# Designing a minibinder against a fungal serine protease inhibitor

The target was a serine protease inhibitor from the Agaricales, the order that includes many gilled mushrooms.

Target sequence: MSLESGPYTIRNGGRAIGRAQREDRSLRPKGVFVLPPDVEPPVFDIEKLDSGNYTIKAKGAPTTQINNLVFALLIEEERAEKWQIVHIPQHGRHKYIIQANDQVNGWVAPEDPEQQILSRPLIIFPSEPPQYPPNEIFEIIPVYN

The binder was a 66-residue miniprotein, starting from: NLEPLSAEEQKYLDDFFKYVDSPKKRREFREAMKKAKKVEKNGVLYYRVEMPNGKVILLPIARLKR

The site centred on a long target loop from L122 to P133, where hydrophobic I123 and F125 are followed by polar S127, E128 and Q131, interspersed with prolines. Target V108, P121 and a short helical stretch from P134 to E136 bordered it. The starting binder met this surface with its first two helices and its second and third strands.

All structures and outcomes here were computed rather than measured, with each swap judged by the predicted quality of the modelled interface. Every swap was a binder change, made on the best design so far and compared with it.

## Trial 1: R30Y

R30Y weakened predicted binding. In the binder's second helix, R30 had rested against target P121 and I123 and hydrogen bonded to the backbone of L122. The tyrosine variant could not be placed on the target with confidence. A rigid ring may be a poor substitute for arginine's long, flexible chain here.

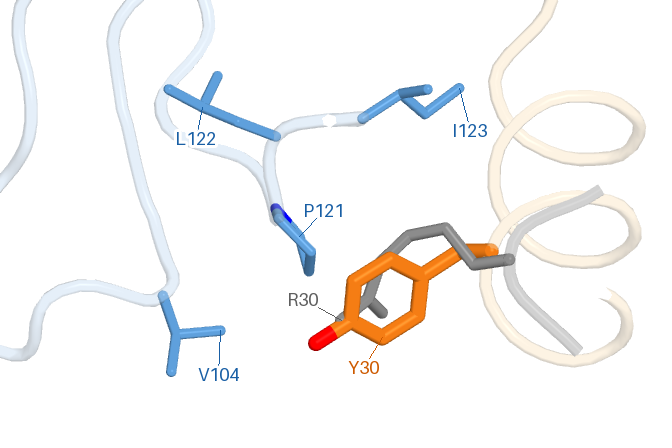
R30Y near target P121, L122 and I123, with the old side chain in gray, the new one in orange and target residues in blue. These views use one predicted model apiece and draw its polar contacts as dashes; only those that persist from model to model count as bonds in the text.

## Trial 2: F29Y

With F29Y, predicted affinity was much lower. Binder F29, also in the second helix, had lain against target I123, and the variant had no reliable modelled position. Tyrosine adds only a hydroxyl, which suggests that a polar tip is unwelcome beside this hydrophobic part of the loop.

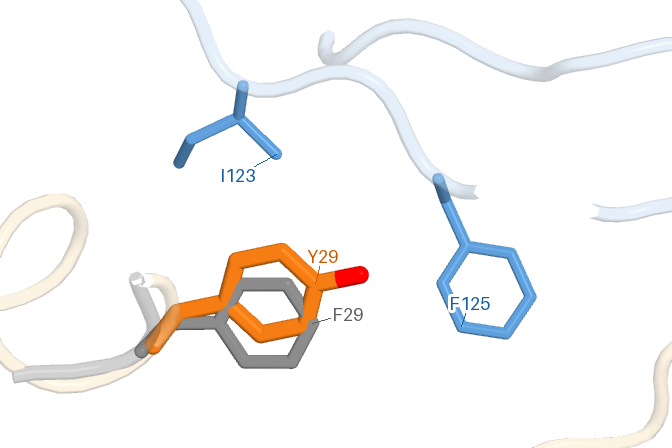
F29Y, overlaid on the earlier pose, with target I123 and F125.

## Trial 3: Y19R

Y19R made predicted binding much stronger and became the best design so far. Neither tyrosine nor arginine at this position in the first helix made a steady contact with the target. The changes came elsewhere: binder P4 settled against target E128, binder L5 formed a backbone-to-backbone hydrogen bond with E128, and binder Q10 lost its hydrogen bond to target Q131.

The effect was presumably indirect, perhaps through how the first helix and the segment before it sat. The contacts do not show how the arginine brought this about.

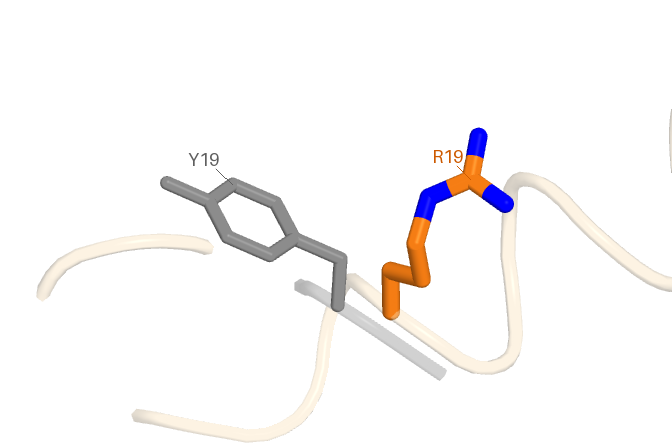
Y19R, with no target residue near enough to be drawn.

## Trial 4: F29Y

F29Y, now made on the design carrying Y19R, lowered predicted affinity. Binder Y29 kept the contact with target I123 and added a hydrogen bond to the backbone of I124, but the binder shifted. Binder F17 reached I123, and binder D21 gained a salt bridge to target R120 and a hydrogen bond to N135.

Meanwhile, binder P4 and L5 let go of target E128, and binder L13 left Q131. Satisfying the hydroxyl seems to have cost more at that end of the site than the new polar contacts returned.

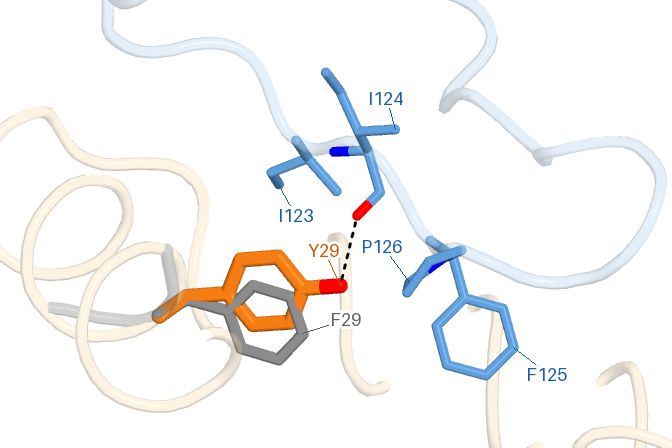
F29Y with target I123, I124, F125 and P126, the old binder overlaid on the new pose.

## Trial 5: K65R

K65R left predicted binding essentially unchanged and was not kept. In a loop by the binder's C terminus, neither side chain touched the target consistently, and the swap preserved the positive charge. Binder K18 picked up a contact with target P134, to no evident benefit.

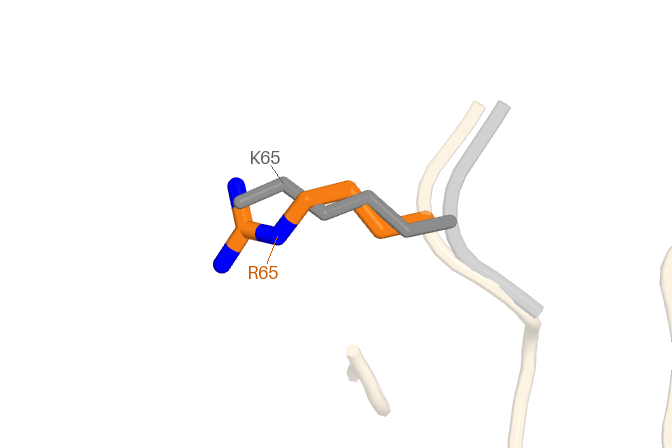
K65R, with no target residue close enough to appear.

## Trial 6: L59F

Predicted affinity fell sharply with L59F. From the binder's third strand, leucine had pressed against target F125, and phenylalanine did so too, so the contacts alone do not explain the drop. Binder L13, F17, M33 and Y47 had also gathered around F125 from the start, and a larger ring may have crowded them.

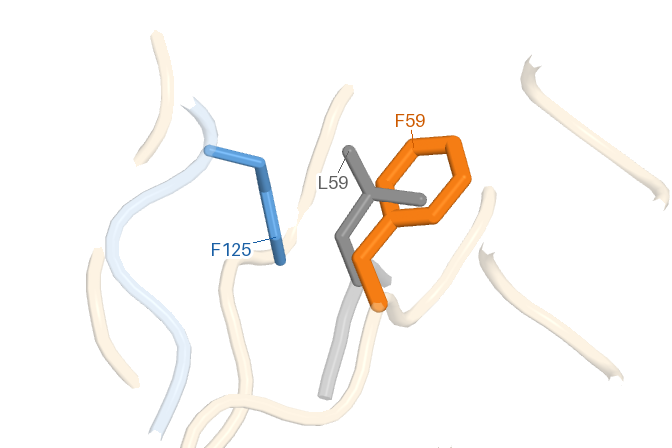
L59F beside target F125.

## Trial 7: L13A

L13A gave much weaker predicted binding. In the binder's first helix, L13 had touched both target F125 and Q131, whereas alanine reached only Q131. A lone methyl group probably left a gap beside the aromatic ring. The contact between binder K18 and target P134 appeared again but did not compensate.

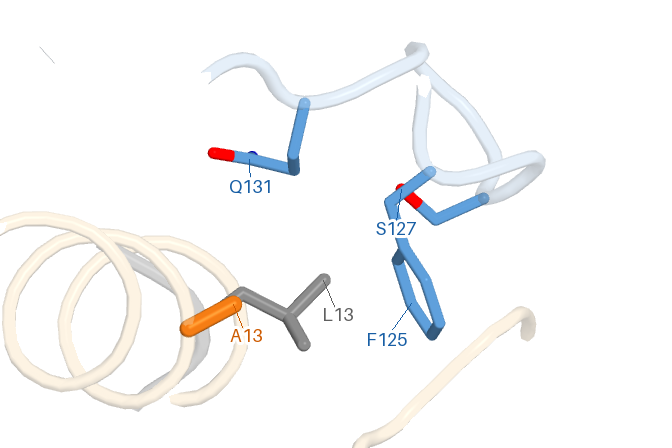
L13A with target F125, S127 and Q131.

## Trial 8: L59I

After L59I, predicted affinity was far lower. Leucine's contact with target F125 gave way to a complex too uncertain to interpret. Isoleucine has the same size and similar hydrophobicity but branches closer to the backbone, so shape is the likelier problem.

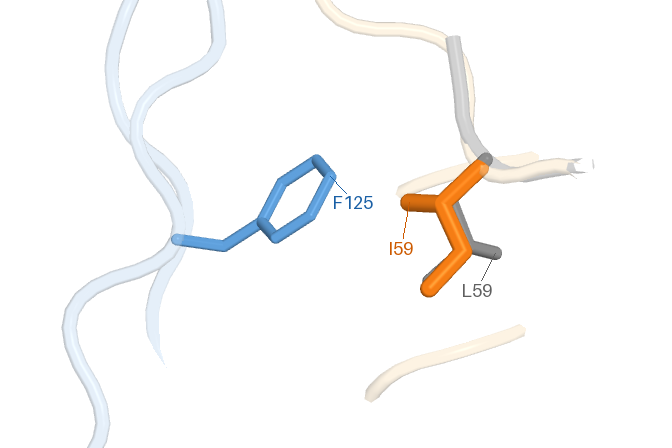
L59I, overlaid on the earlier pose, with target F125.

## Trial 9: F17Q

F17Q greatly weakened predicted binding. From the binder's first helix, F17 had spanned target F125, Q131 and P133, and with glutamine no dependable arrangement emerged. Aromatic rings pack well against both proline and other aromatics, and a smaller polar amide probably could not cover that surface.

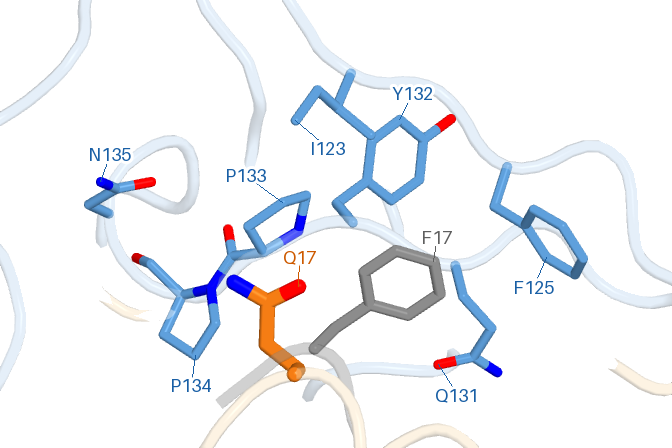
F17Q, overlaid on the earlier pose, near target I123, F125, Q131 and P133.

## Trial 10: L13I

Predicted binding was much weaker with L13I. Isoleucine still touched target F125 and Q131, as leucine had, but binder F17 lost its contact with Q131. Branching next to the backbone is less comfortable in a helix and may have disturbed the fit of F17, one turn along.

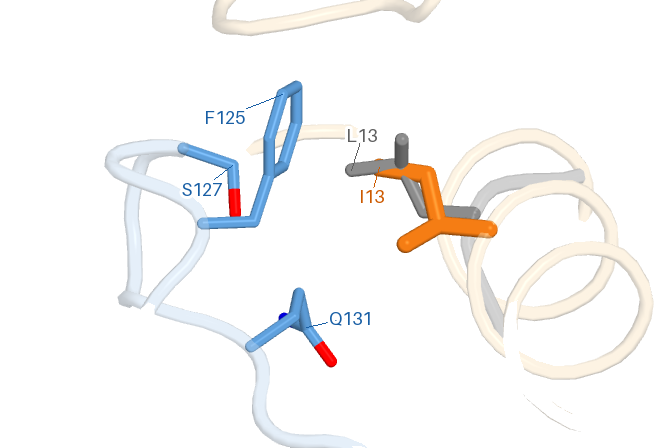
L13I with target F125, S127 and Q131.

## Trial 11: L59Q

L59Q made little difference to predicted affinity and was not carried forward. Glutamine lay against target F125 as leucine had, while binder F29 gained a contact with F125 and binder K18 with P134.

Since this polar residue was tolerated where two hydrophobic ones were not, position 59 seems to depend more on shape than on hydrophobicity. Like leucine, glutamine has neither a bulky ring nor a branch at its first side-chain carbon.

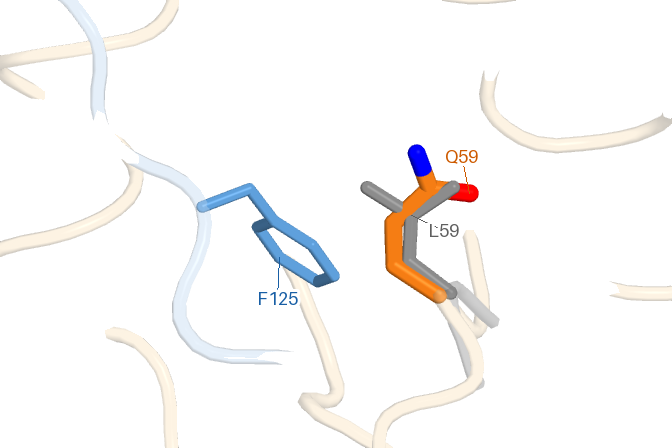
L59Q beside target F125.

## Trial 12: L13R

L13R lowered predicted affinity by a wide margin. Leucine had fitted against target F125 and Q131, but the arginine variant had no trustworthy placement. A long, charged side chain is probably hard to accommodate against the F125 ring.

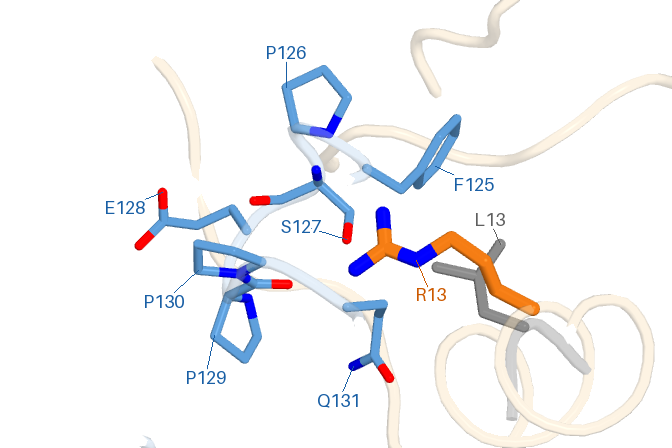
L13R, overlaid on the earlier pose, along the target loop from F125 to Q131.

## Trial 13: L13K

With L13K, predicted binding was far weaker. The position of the binder again became uncertain, leaving no clear counterpart to leucine's contacts with target F125 and Q131. Together, these swaps suggest that position 13 needs leucine's reach, shape and lack of charge.

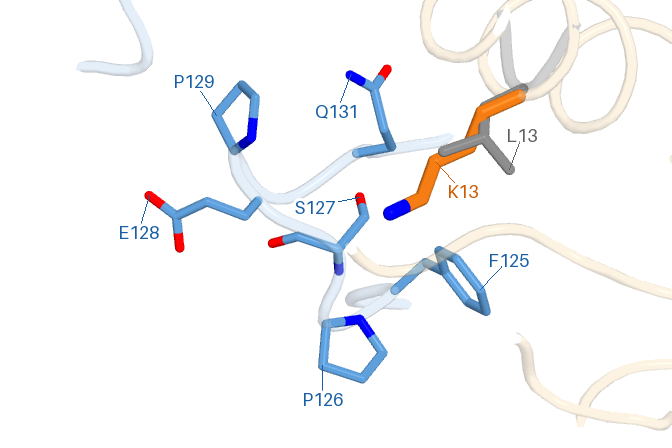
L13K, overlaid on the earlier pose, near target F125, S127, E128 and Q131.

## Trial 14: V20Y

V20Y brought a large drop in predicted affinity. Binder V20, in the loop after the first helix, had only grazed target I123, P133 and N135, and the tyrosine variant did not dock convincingly. Such light contact need not mean spare room, and the ring may have been too large for the space.

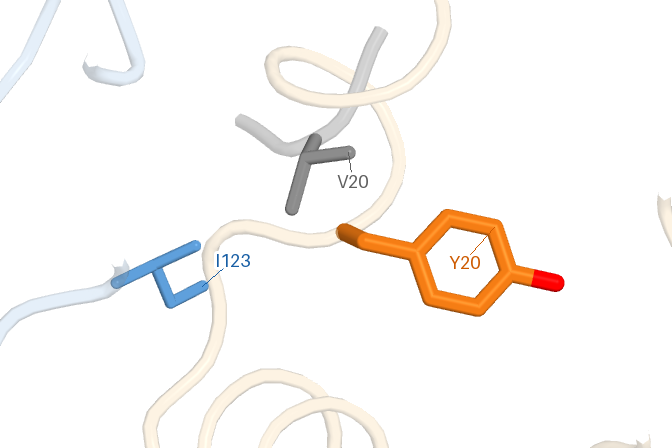
V20Y beside target I123.

## Trial 15: L5F

Predicted binding became much weaker with L5F. Binder L5, in the N-terminal loop, had held target E128 through a backbone-to-backbone hydrogen bond, and the variant could not be modelled reliably on the target. Phenylalanine has the same backbone groups, so that contact alone does not explain the result. The ring may have changed how the loop lay.

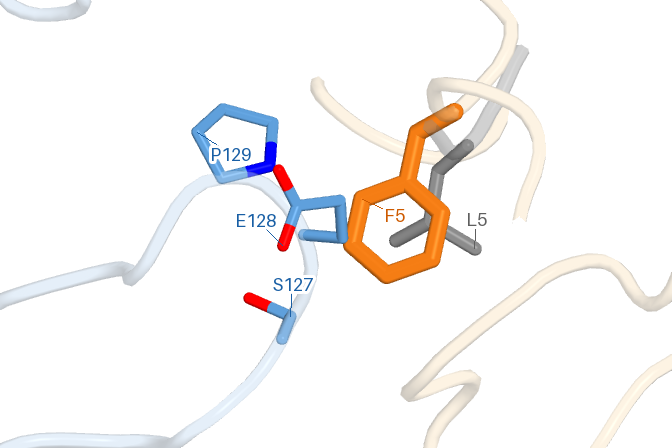
L5F, overlaid on the earlier pose, with target S127, E128 and P129.

## Trial 16: I61E

I61E left predicted affinity far lower. In the binder's third strand, I61 had leaned on target S127 and shared a backbone hydrogen bond with E128. The glutamate variant adopted a different pose, in which position 61 had no lasting target contact. Repulsion from E128 and the loss of hydrophobic packing could both have contributed.

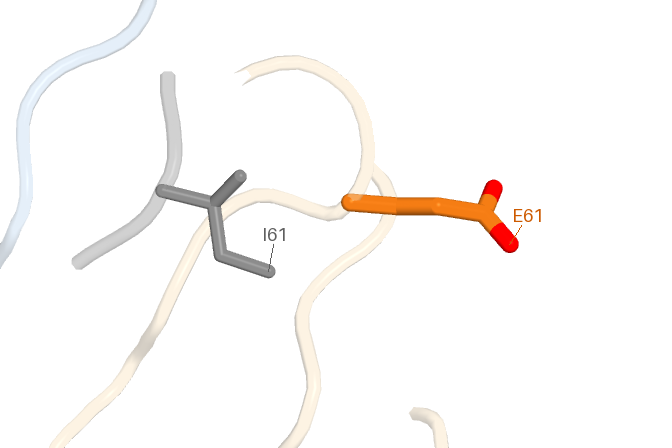
I61E, the old binder overlaid on the new pose, with no target residue near enough to be drawn.

## Trial 17: D21S

D21S strengthened predicted binding and became the best design so far. In the loop between the binder's first two helices, D21 had only brushed target N135. Serine hydrogen bonded to target E111, and its backbone bonded to N135, while binder K18 gained the contact with P134.

A hydroxyl can donate a hydrogen bond to glutamate, whereas aspartate would tend to repel it, which plausibly explains the gain. The K18 contact is a less likely cause, having also appeared in variants that did not improve.

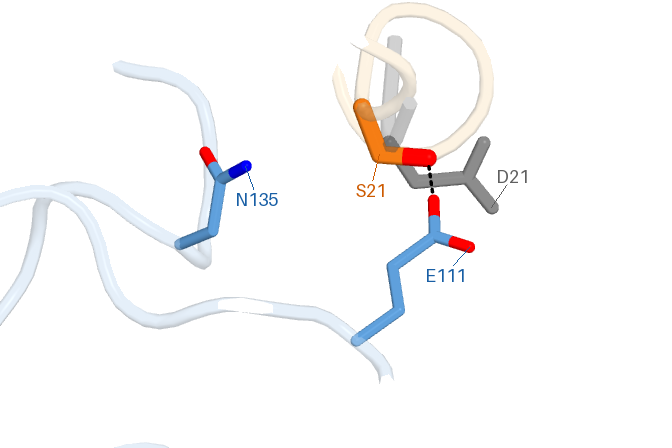
D21S with target E111 and N135.

## The final design

The best design overall carried Y19R and D21S. Its modelled interface was confident, and its predicted binding was much stronger than that of the starting design.

Final sequence: NLEPLSAEEQKYLDDFFKRVSSPKKRREFREAMKKAKKVEKNGVLYYRVEMPNGKVILLPIARLKR

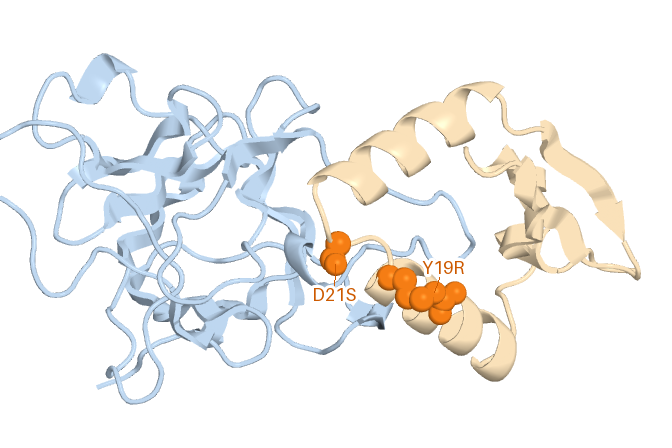
The final complex, with the target in pale blue, the binder in pale orange and the side chains that differ from the start as orange spheres.

## What this target wants from a binder

The predictions favor closely fitted, mostly hydrophobic side chains around target I123 and F125. On the binder, that means leucine at 13, an aromatic ring at 17 reaching across to P133, and phenylalanine rather than tyrosine at 29. Position 59 suits leucine or glutamine. Binder M33 and Y47 also lay against F125 but were never varied.

At one end of the site, the predictions favor backbone hydrogen bonds to target E128 from binder L5 and I61, with both side chains retained. At the other, they favor a small hydrogen bond donor at binder 21, facing target E111, and arginine over tyrosine at 30. Binder R26, also untested, formed a salt bridge with target E136 and hydrogen bonds to P121 and N135. Away from the contacts, arginine was strongly preferred to tyrosine at binder 19.

The swaps to avoid, by these predictions, are bulky rings at binder 5, 20 and 59, isoleucine at 13 or 59, a small or positively charged residue at 13, a polar amide at 17, and an acid at 61. Added bulk or an extra hydrogen bond did not in itself raise predicted affinity.